The starting design is a 73-residue helical minibinder that lays its first two helices against a bacterial cupin type-2 domain-containing protein. All structures and binding outcomes here are predictions from modeled complexes, not measurements.

Target: MGNLWQLPDPLPDQEQFDLLLQNSNITLERIVSSGQITPAGEWYDQDRAEWVVLLQGKAEITYDTGELISLNQGDYLLIPARKKHRVTFTSQQPPCIWLALHFS

Starting design: MYTDEELVRLINEAYERGYRLERRLRARGDEAALAEFEEGYRALNRAVQRYGPNAYAEMVAALRRLEAIIDNN

Predicted structure:
Amino acid sequence: MGNLWQLPDPLPDQEQFDLLLQNSNITLERIVSSGQITPAGEWYDQDRAEWVVLLQGKAEITYDTGELISLNQGDYLLIPARKKHRVTFTSQQPPCIWLALHFS
Amino acid sequence: MYTDEELVRLINEAYERGYRLERRLRARGDEAALAEFEEGYRALNRAVQRYGPNAYAEMVAALRRLEAIIDNN
């Protein structure tokens, strides 16, 4: 049994990753972010689609088209396979708690 | 070959050990080791997120690379 709201204290300097479920078809992970963003000049460009929900905090995801998606607590998003994106903002107080499903 | 359950356990253990290493490296001001850790940590995260039917070897290689960084520091 686990609890998605339970965070380490202190948080690491890097994003906290917890792998919840993995097989050949899906990866389910919890991610805790507190100010970390995708480094400038880098993009996520993933072979699998990603369904992601922001359980806590505020965040921004930016597509390579320049479109910016603002996320608040409870917002979810489907990012299609091979759609380039960056996380361009994550709140620190409170930190962001993400639940991400990568699937084929 | 590891089962899916064994991989989940090993990867999460590597994450936990990595957080402890990060704290030690920061405390001693070892910027070169921190940069190496950060590269290995991100490589594993991306491999996990890209995992699929033909990506087992890539994920295991990324895990072993991060474990080696941890063990050498």

Helix 1 follows the target from P12 to N23, with binder N12 and Y19 hydrogen bonding to the backbone of target L19 and F17, respectively. Helix 2 covers the same stretch and reaches target E29, R48 and H102. Each variant is compared with the incumbent, the best design so far, and substitutions always refer to the binder.

V8R/N12R/N45G, placed in the starting design, shifts predicted binding very unfavorably. Binder V8 and N12, on helix 1, normally cover target L19, while N45 on helix 2 meets target F17. The variant has no reliable modeled position, so its contacts are unknown. Bulky, charged arginines plausibly suit this hydrophobic patch poorly, and glycine removes a packing side chain.

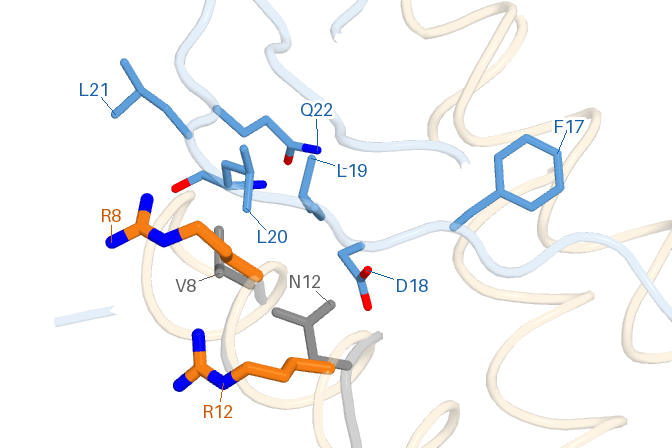
Close-up of V8R/N12R near target F17, L19 and Q22, with old side chains gray, new ones orange and target residues blue. Here and below, any dashes link polar atoms that lie close in one sampled model; a bond that most other predictions lack is treated as absent in the text.

I11V/A55G improves predicted binding and becomes the incumbent. The smaller valine on helix 1 still rests against target L19, and position 55 on helix 3 has no lasting contact before or after. The contacts do not explain the gain.

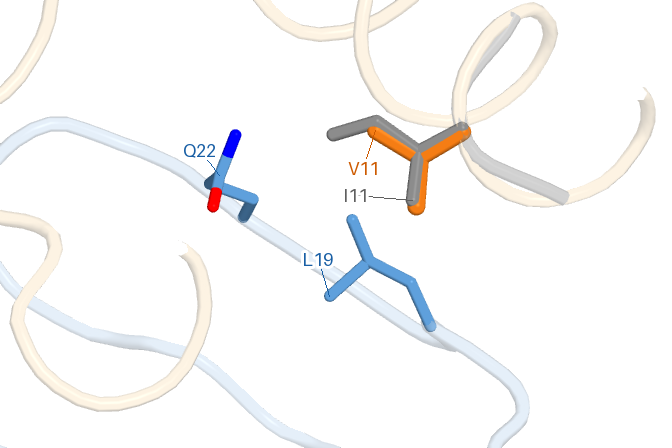
Close-up of I11V with target L19 and Q22.

The V11M/N45M variant is expected to bind less strongly than the incumbent. Binder M11 still touches target L19, M45 reaches target Y44 as well as F17, and binder Y51 gains packing against target R48. More contact does not help here, perhaps because long, flexible methionines fit these sites less neatly.

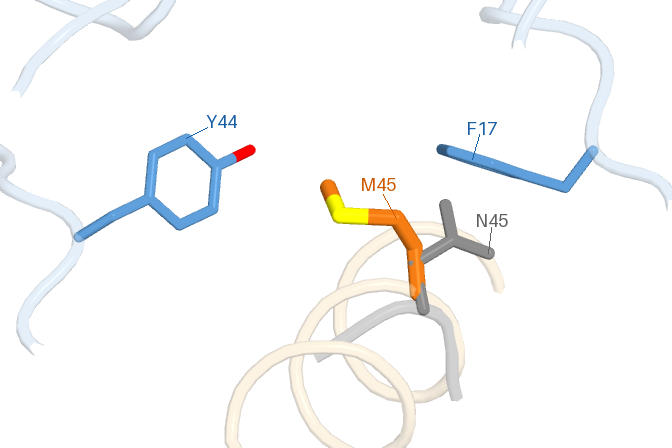
Close-up of N45M with target F17 and Y44.

What D4L/P53Q produces in the model is much weaker binding. Near the start of helix 1, D4 lies against target Q22 and N23, whereas leucine keeps only N23. Binder P53, in a loop, just grazes target S24, and glutamine makes no stable contact. A nonpolar residue beside the target's amides could be costly, as could losing proline's rigidity.

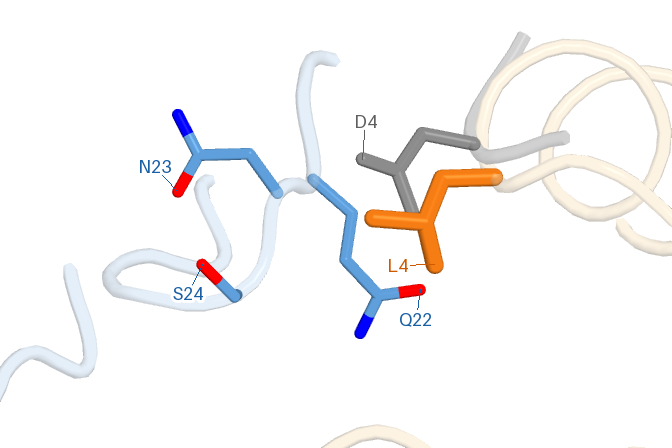
Close-up of D4L with target Q22, N23 and S24.

The V8A/R26S/R42A variant is predicted to engage the target far less strongly than the incumbent. Alanine still touches target L19, but binder S26 loses the salt bridge to target D13. On helix 2, A42 loses the bridge to target E42, and binder R46 lets go of that glutamate too. Reduced charge pairing and thinner hydrophobic cover may both contribute.

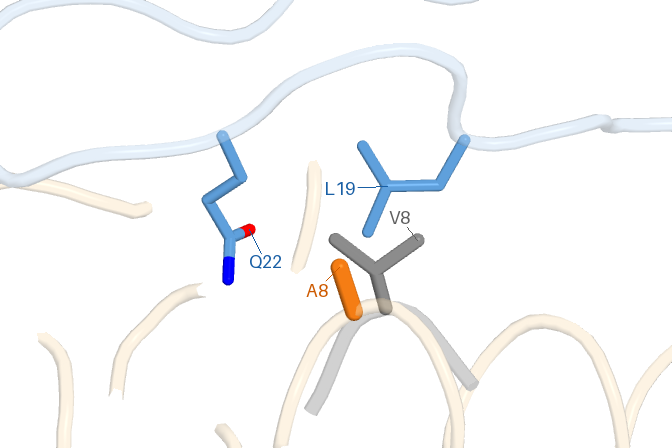
Close-up of V8A with target L19 and Q22.

The complex bearing E22K/R46T/Q49M is likely much looser than the incumbent's. On helix 1, lysine trades E22's hydrogen bonds to the backbone of target D13 and Q14 for contact with Q14 alone, and binder E38 loses hold of Q14. On helix 2, T46 gives up target E42 and Y44, while M49 gains Y44 but cannot hydrogen bond to target E29. The added packing apparently fails to repay the polar losses.

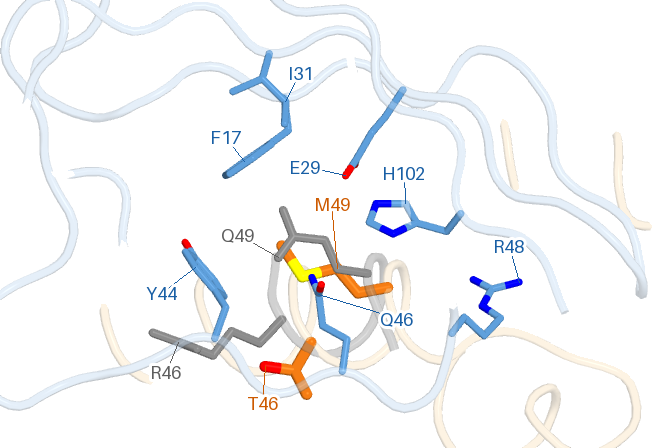
Close-up of Q49M/R46T with target E29, Y44, R48 and H102.

Y15F/V48N shifts modeled binding sharply for the worse. Phenylalanine preserves helix 1's packing against target F17. On helix 2, however, asparagine abandons V48's contact with target L19 and only brushes target Q22, T27 and R48. Binder R42 also loses its bridge to target E42. Putting a polar group beside the leucine is the likelier culprit, though it is not tested alone.

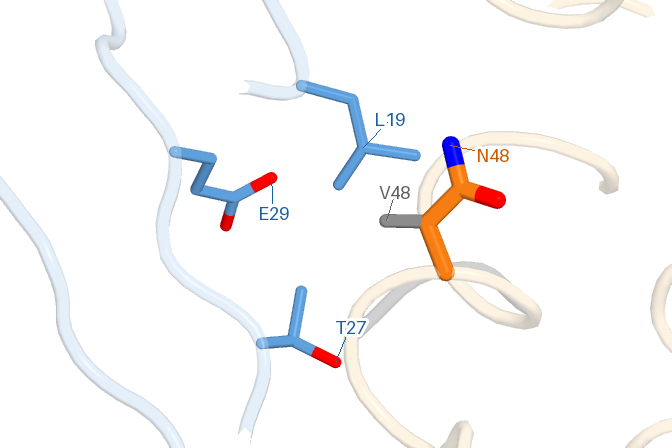
Close-up of V48N with target L19, T27 and E29.

Y15E/E38R/Y51W weakens predicted binding. Binder E15 still meets target F17 but brings negative charge near target E29. Binder R38 swaps a hydrogen bond to target Q14 for a salt bridge to D13. In the loop after helix 2, W51 packs against target Q22 and R48, but both it and binder Q49 lose their backbone hydrogen bonds to R48. Those losses or the misplaced charge may outweigh the new bridge.

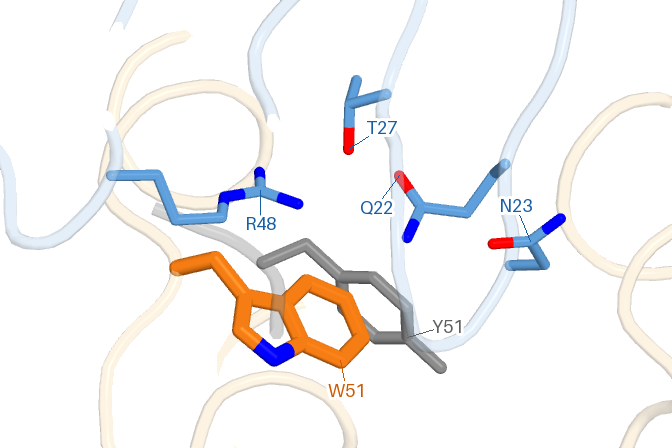
Close-up of Y51W with target Q22, N23 and R48.

The Y15R/F37W variant is computed to bind more strongly and takes over as incumbent. Binder R15 keeps the packing against target F17 and adds a salt bridge to E29, which binder Q49 releases. Arginine suits such a site because its hydrocarbon stem can lie against a ring while its tip pairs with an acid. On helix 2, W37 settles against target Q14, which phenylalanine hardly reached, so either substitution may contribute.

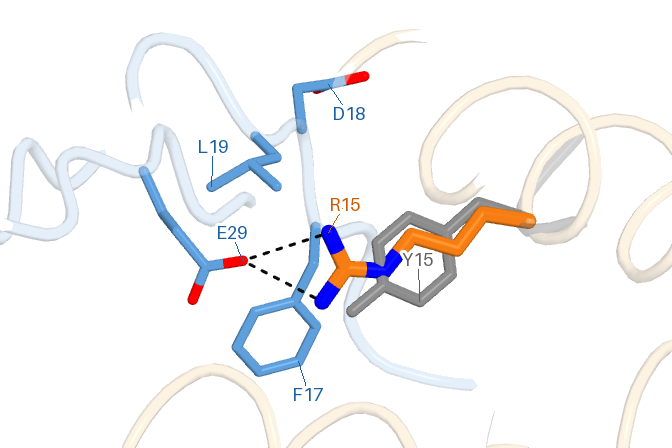
Close-up of Y15R with target F17 and E29.

With R15H/Q49R, the predicted result is weaker binding. Binder H15 touches target F17 and hydrogen bonds to its backbone, but the bridge to E29 disappears. Binder R49 keeps glutamine's contacts with target R48 and H102 without picking up E29. This suggests that the bridge matters, although placing arginine near target R48 may also cost something.

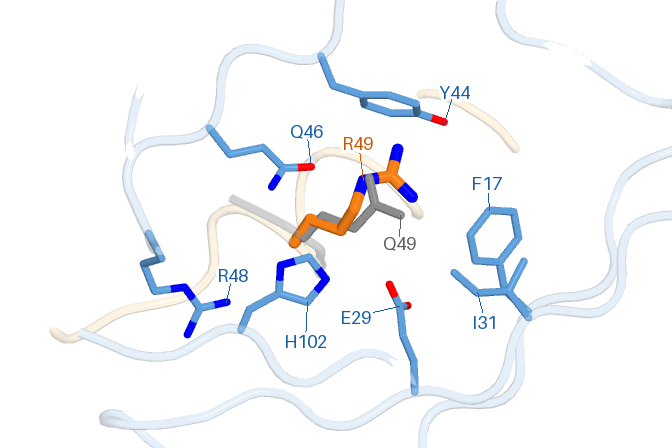
Close-up of Q49R with target E29, R48 and H102.

The E22D/E38R/E39R variant is expected to engage the target more strongly, and it is the new incumbent. The shorter D22 loses its packing and backbone hydrogen bond with target D13 but stays near that like charge. Binder R38 packs against target Q14 without the former hydrogen bond, W37 leaves Q14, and R39 on helix 2 makes no persistent contact. The contacts do not account for the gain. One possibility is that replacing acids with arginines complements the acidic target surface around D13 and E15.

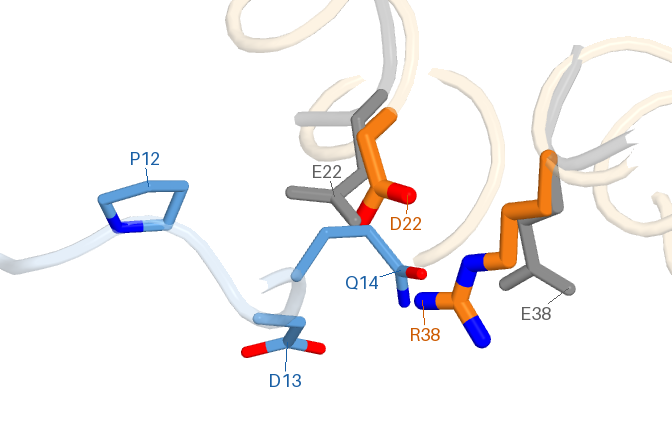
Close-up of E22D/E38R with target P12, D13 and Q14.

The complex bearing D4Q/R26N/R46L is likely about as tight as the incumbent's, so nothing is carried forward. Binder Q4 retains target Q22 and N23. Binder N26 loses the bridge to target D13, and L46 exchanges the bridge to target E42 for packing against Y44. Neither bridge appears indispensable here, though gains and losses may cancel.

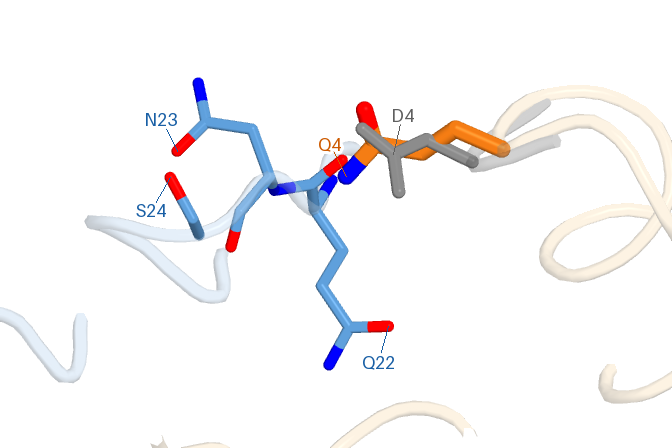
Close-up of D4Q with target Q22, N23 and S24.

R15E/Y19G/R38Y moves predicted binding far in the unfavorable direction. No dependable complex emerges, so only the old contacts can guide an explanation. Glutamate reverses the charge that paired with target E29, and tyrosine replaces the arginine on target Q14. Glycine, which also tends to destabilize helices, removes the ring that lay against target P12 and Q16 and hydrogen bonded to the F17 backbone.

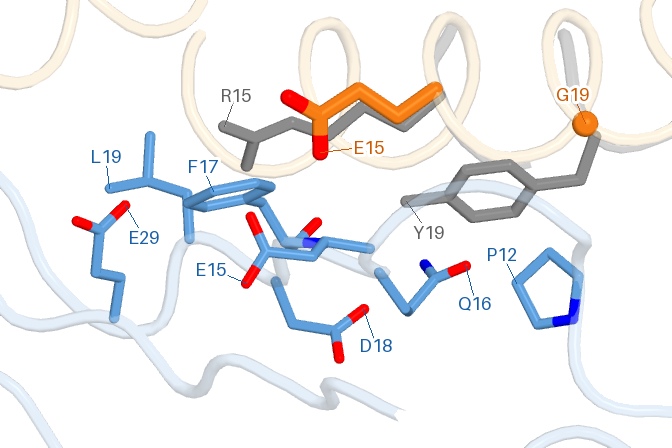
Close-up of R15E/Y19G with target P12, Q16, F17 and E29.

V8I/R38S/R50Q has essentially no effect on predicted binding, and the incumbent stays. Binder I8 extends from target L19 to L21 and Q22, and S38 hydrogen bonds to target Q14. At the end of helix 2, Q50 meets target Q46, where arginine only skimmed target R48. These sites seem to allow some latitude, but the extra contacts bring no net gain.

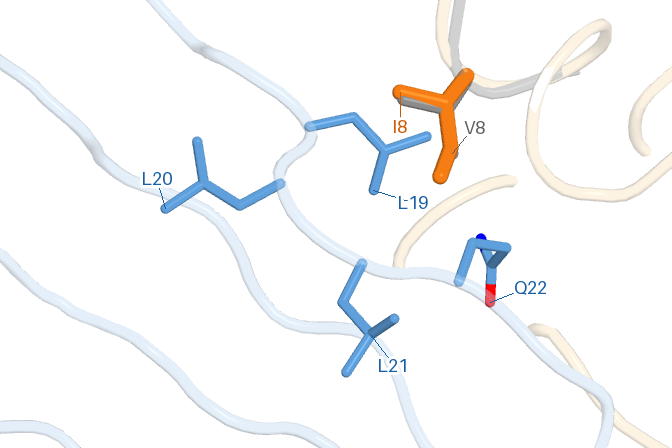
Close-up of V8I with target L19, L21 and Q22.

The D22R/M59S variant is modeled as binding less strongly than the incumbent. Binder R22 turns a like-charge approach to target D13 into a salt bridge and touches Q14. However, binder Y19 leaves target P12, binder R38 leaves Q14, and S59 on helix 3 loses methionine's packing against target Q22. The arginine may disturb its neighbors, or the lost methionine may simply matter more.

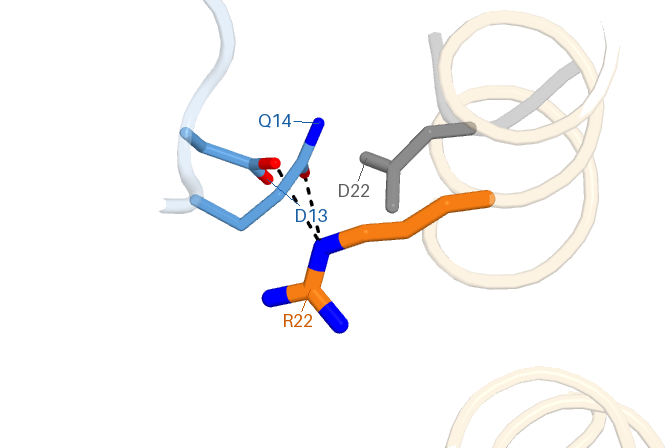
Close-up of D22R with target D13 and Q14.

R15Q/R50N yields weaker predicted binding. Binder Q15 stays on target F17 but has no charge to pair with E29. Binder Q49 regains its hydrogen bond to E29, and N50 contacts target Q46 and the backbone of D47. As with histidine at 15, new hydrogen bonds do not seem to replace the salt bridge.

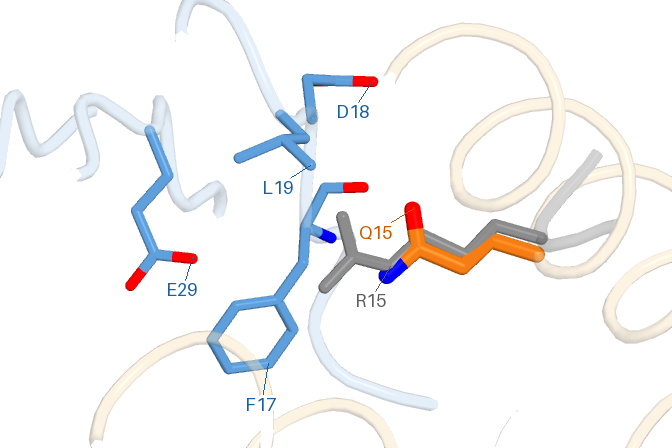
Close-up of R15Q with target F17 and E29.

The best design overall carries I11V/Y15R/E22D/F37W/E38R/E39R/A55G. It is predicted to bind far better than the start, with a confidently modeled interface.

Final design: MYTDEELVRLVNEARERGYRLDRRLRARGDEAALAEWRRGYRALNRAVQRYGPNGYAEMVAALRRLEAIIDNN

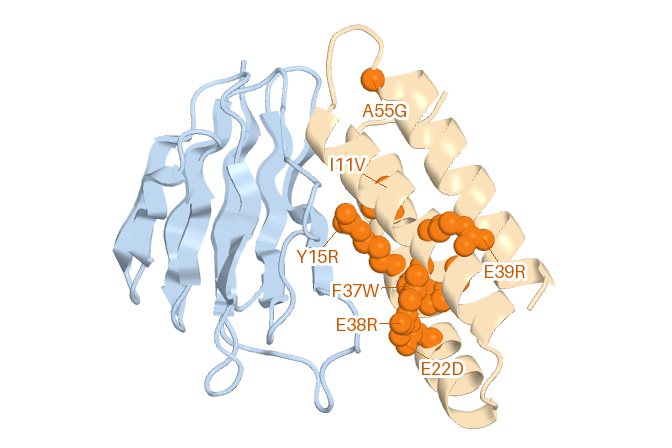
The final complex, with the target pale blue, the binder pale orange and side chains that differ from the start as orange spheres.

Because every variant combines substitutions, the preferences at single positions are inferences. The predictions favor compact hydrophobic side chains at binder positions 8, 11 and 48 around target L19, and an arginine at 15 that spans target F17 and E29. They favor keeping binder N12 and Y19 on the target's backbone, N45 on F17, Q49 and Y51 beside target R48, and a polar residue at 4 and methionine at 59 against target Q22. Arginines at 38 and 39 accompany a gain, although 38 also accepts serine.

The models argue against acidic or neutral replacements for binder R15, a polar residue at 48, arginines crowding target L19, and glycine at 19 or 45. Both variants with a basic residue at 22 also fare worse despite the nearby target D13, so an added contact or charge pair alone is no assurance of tighter predicted binding.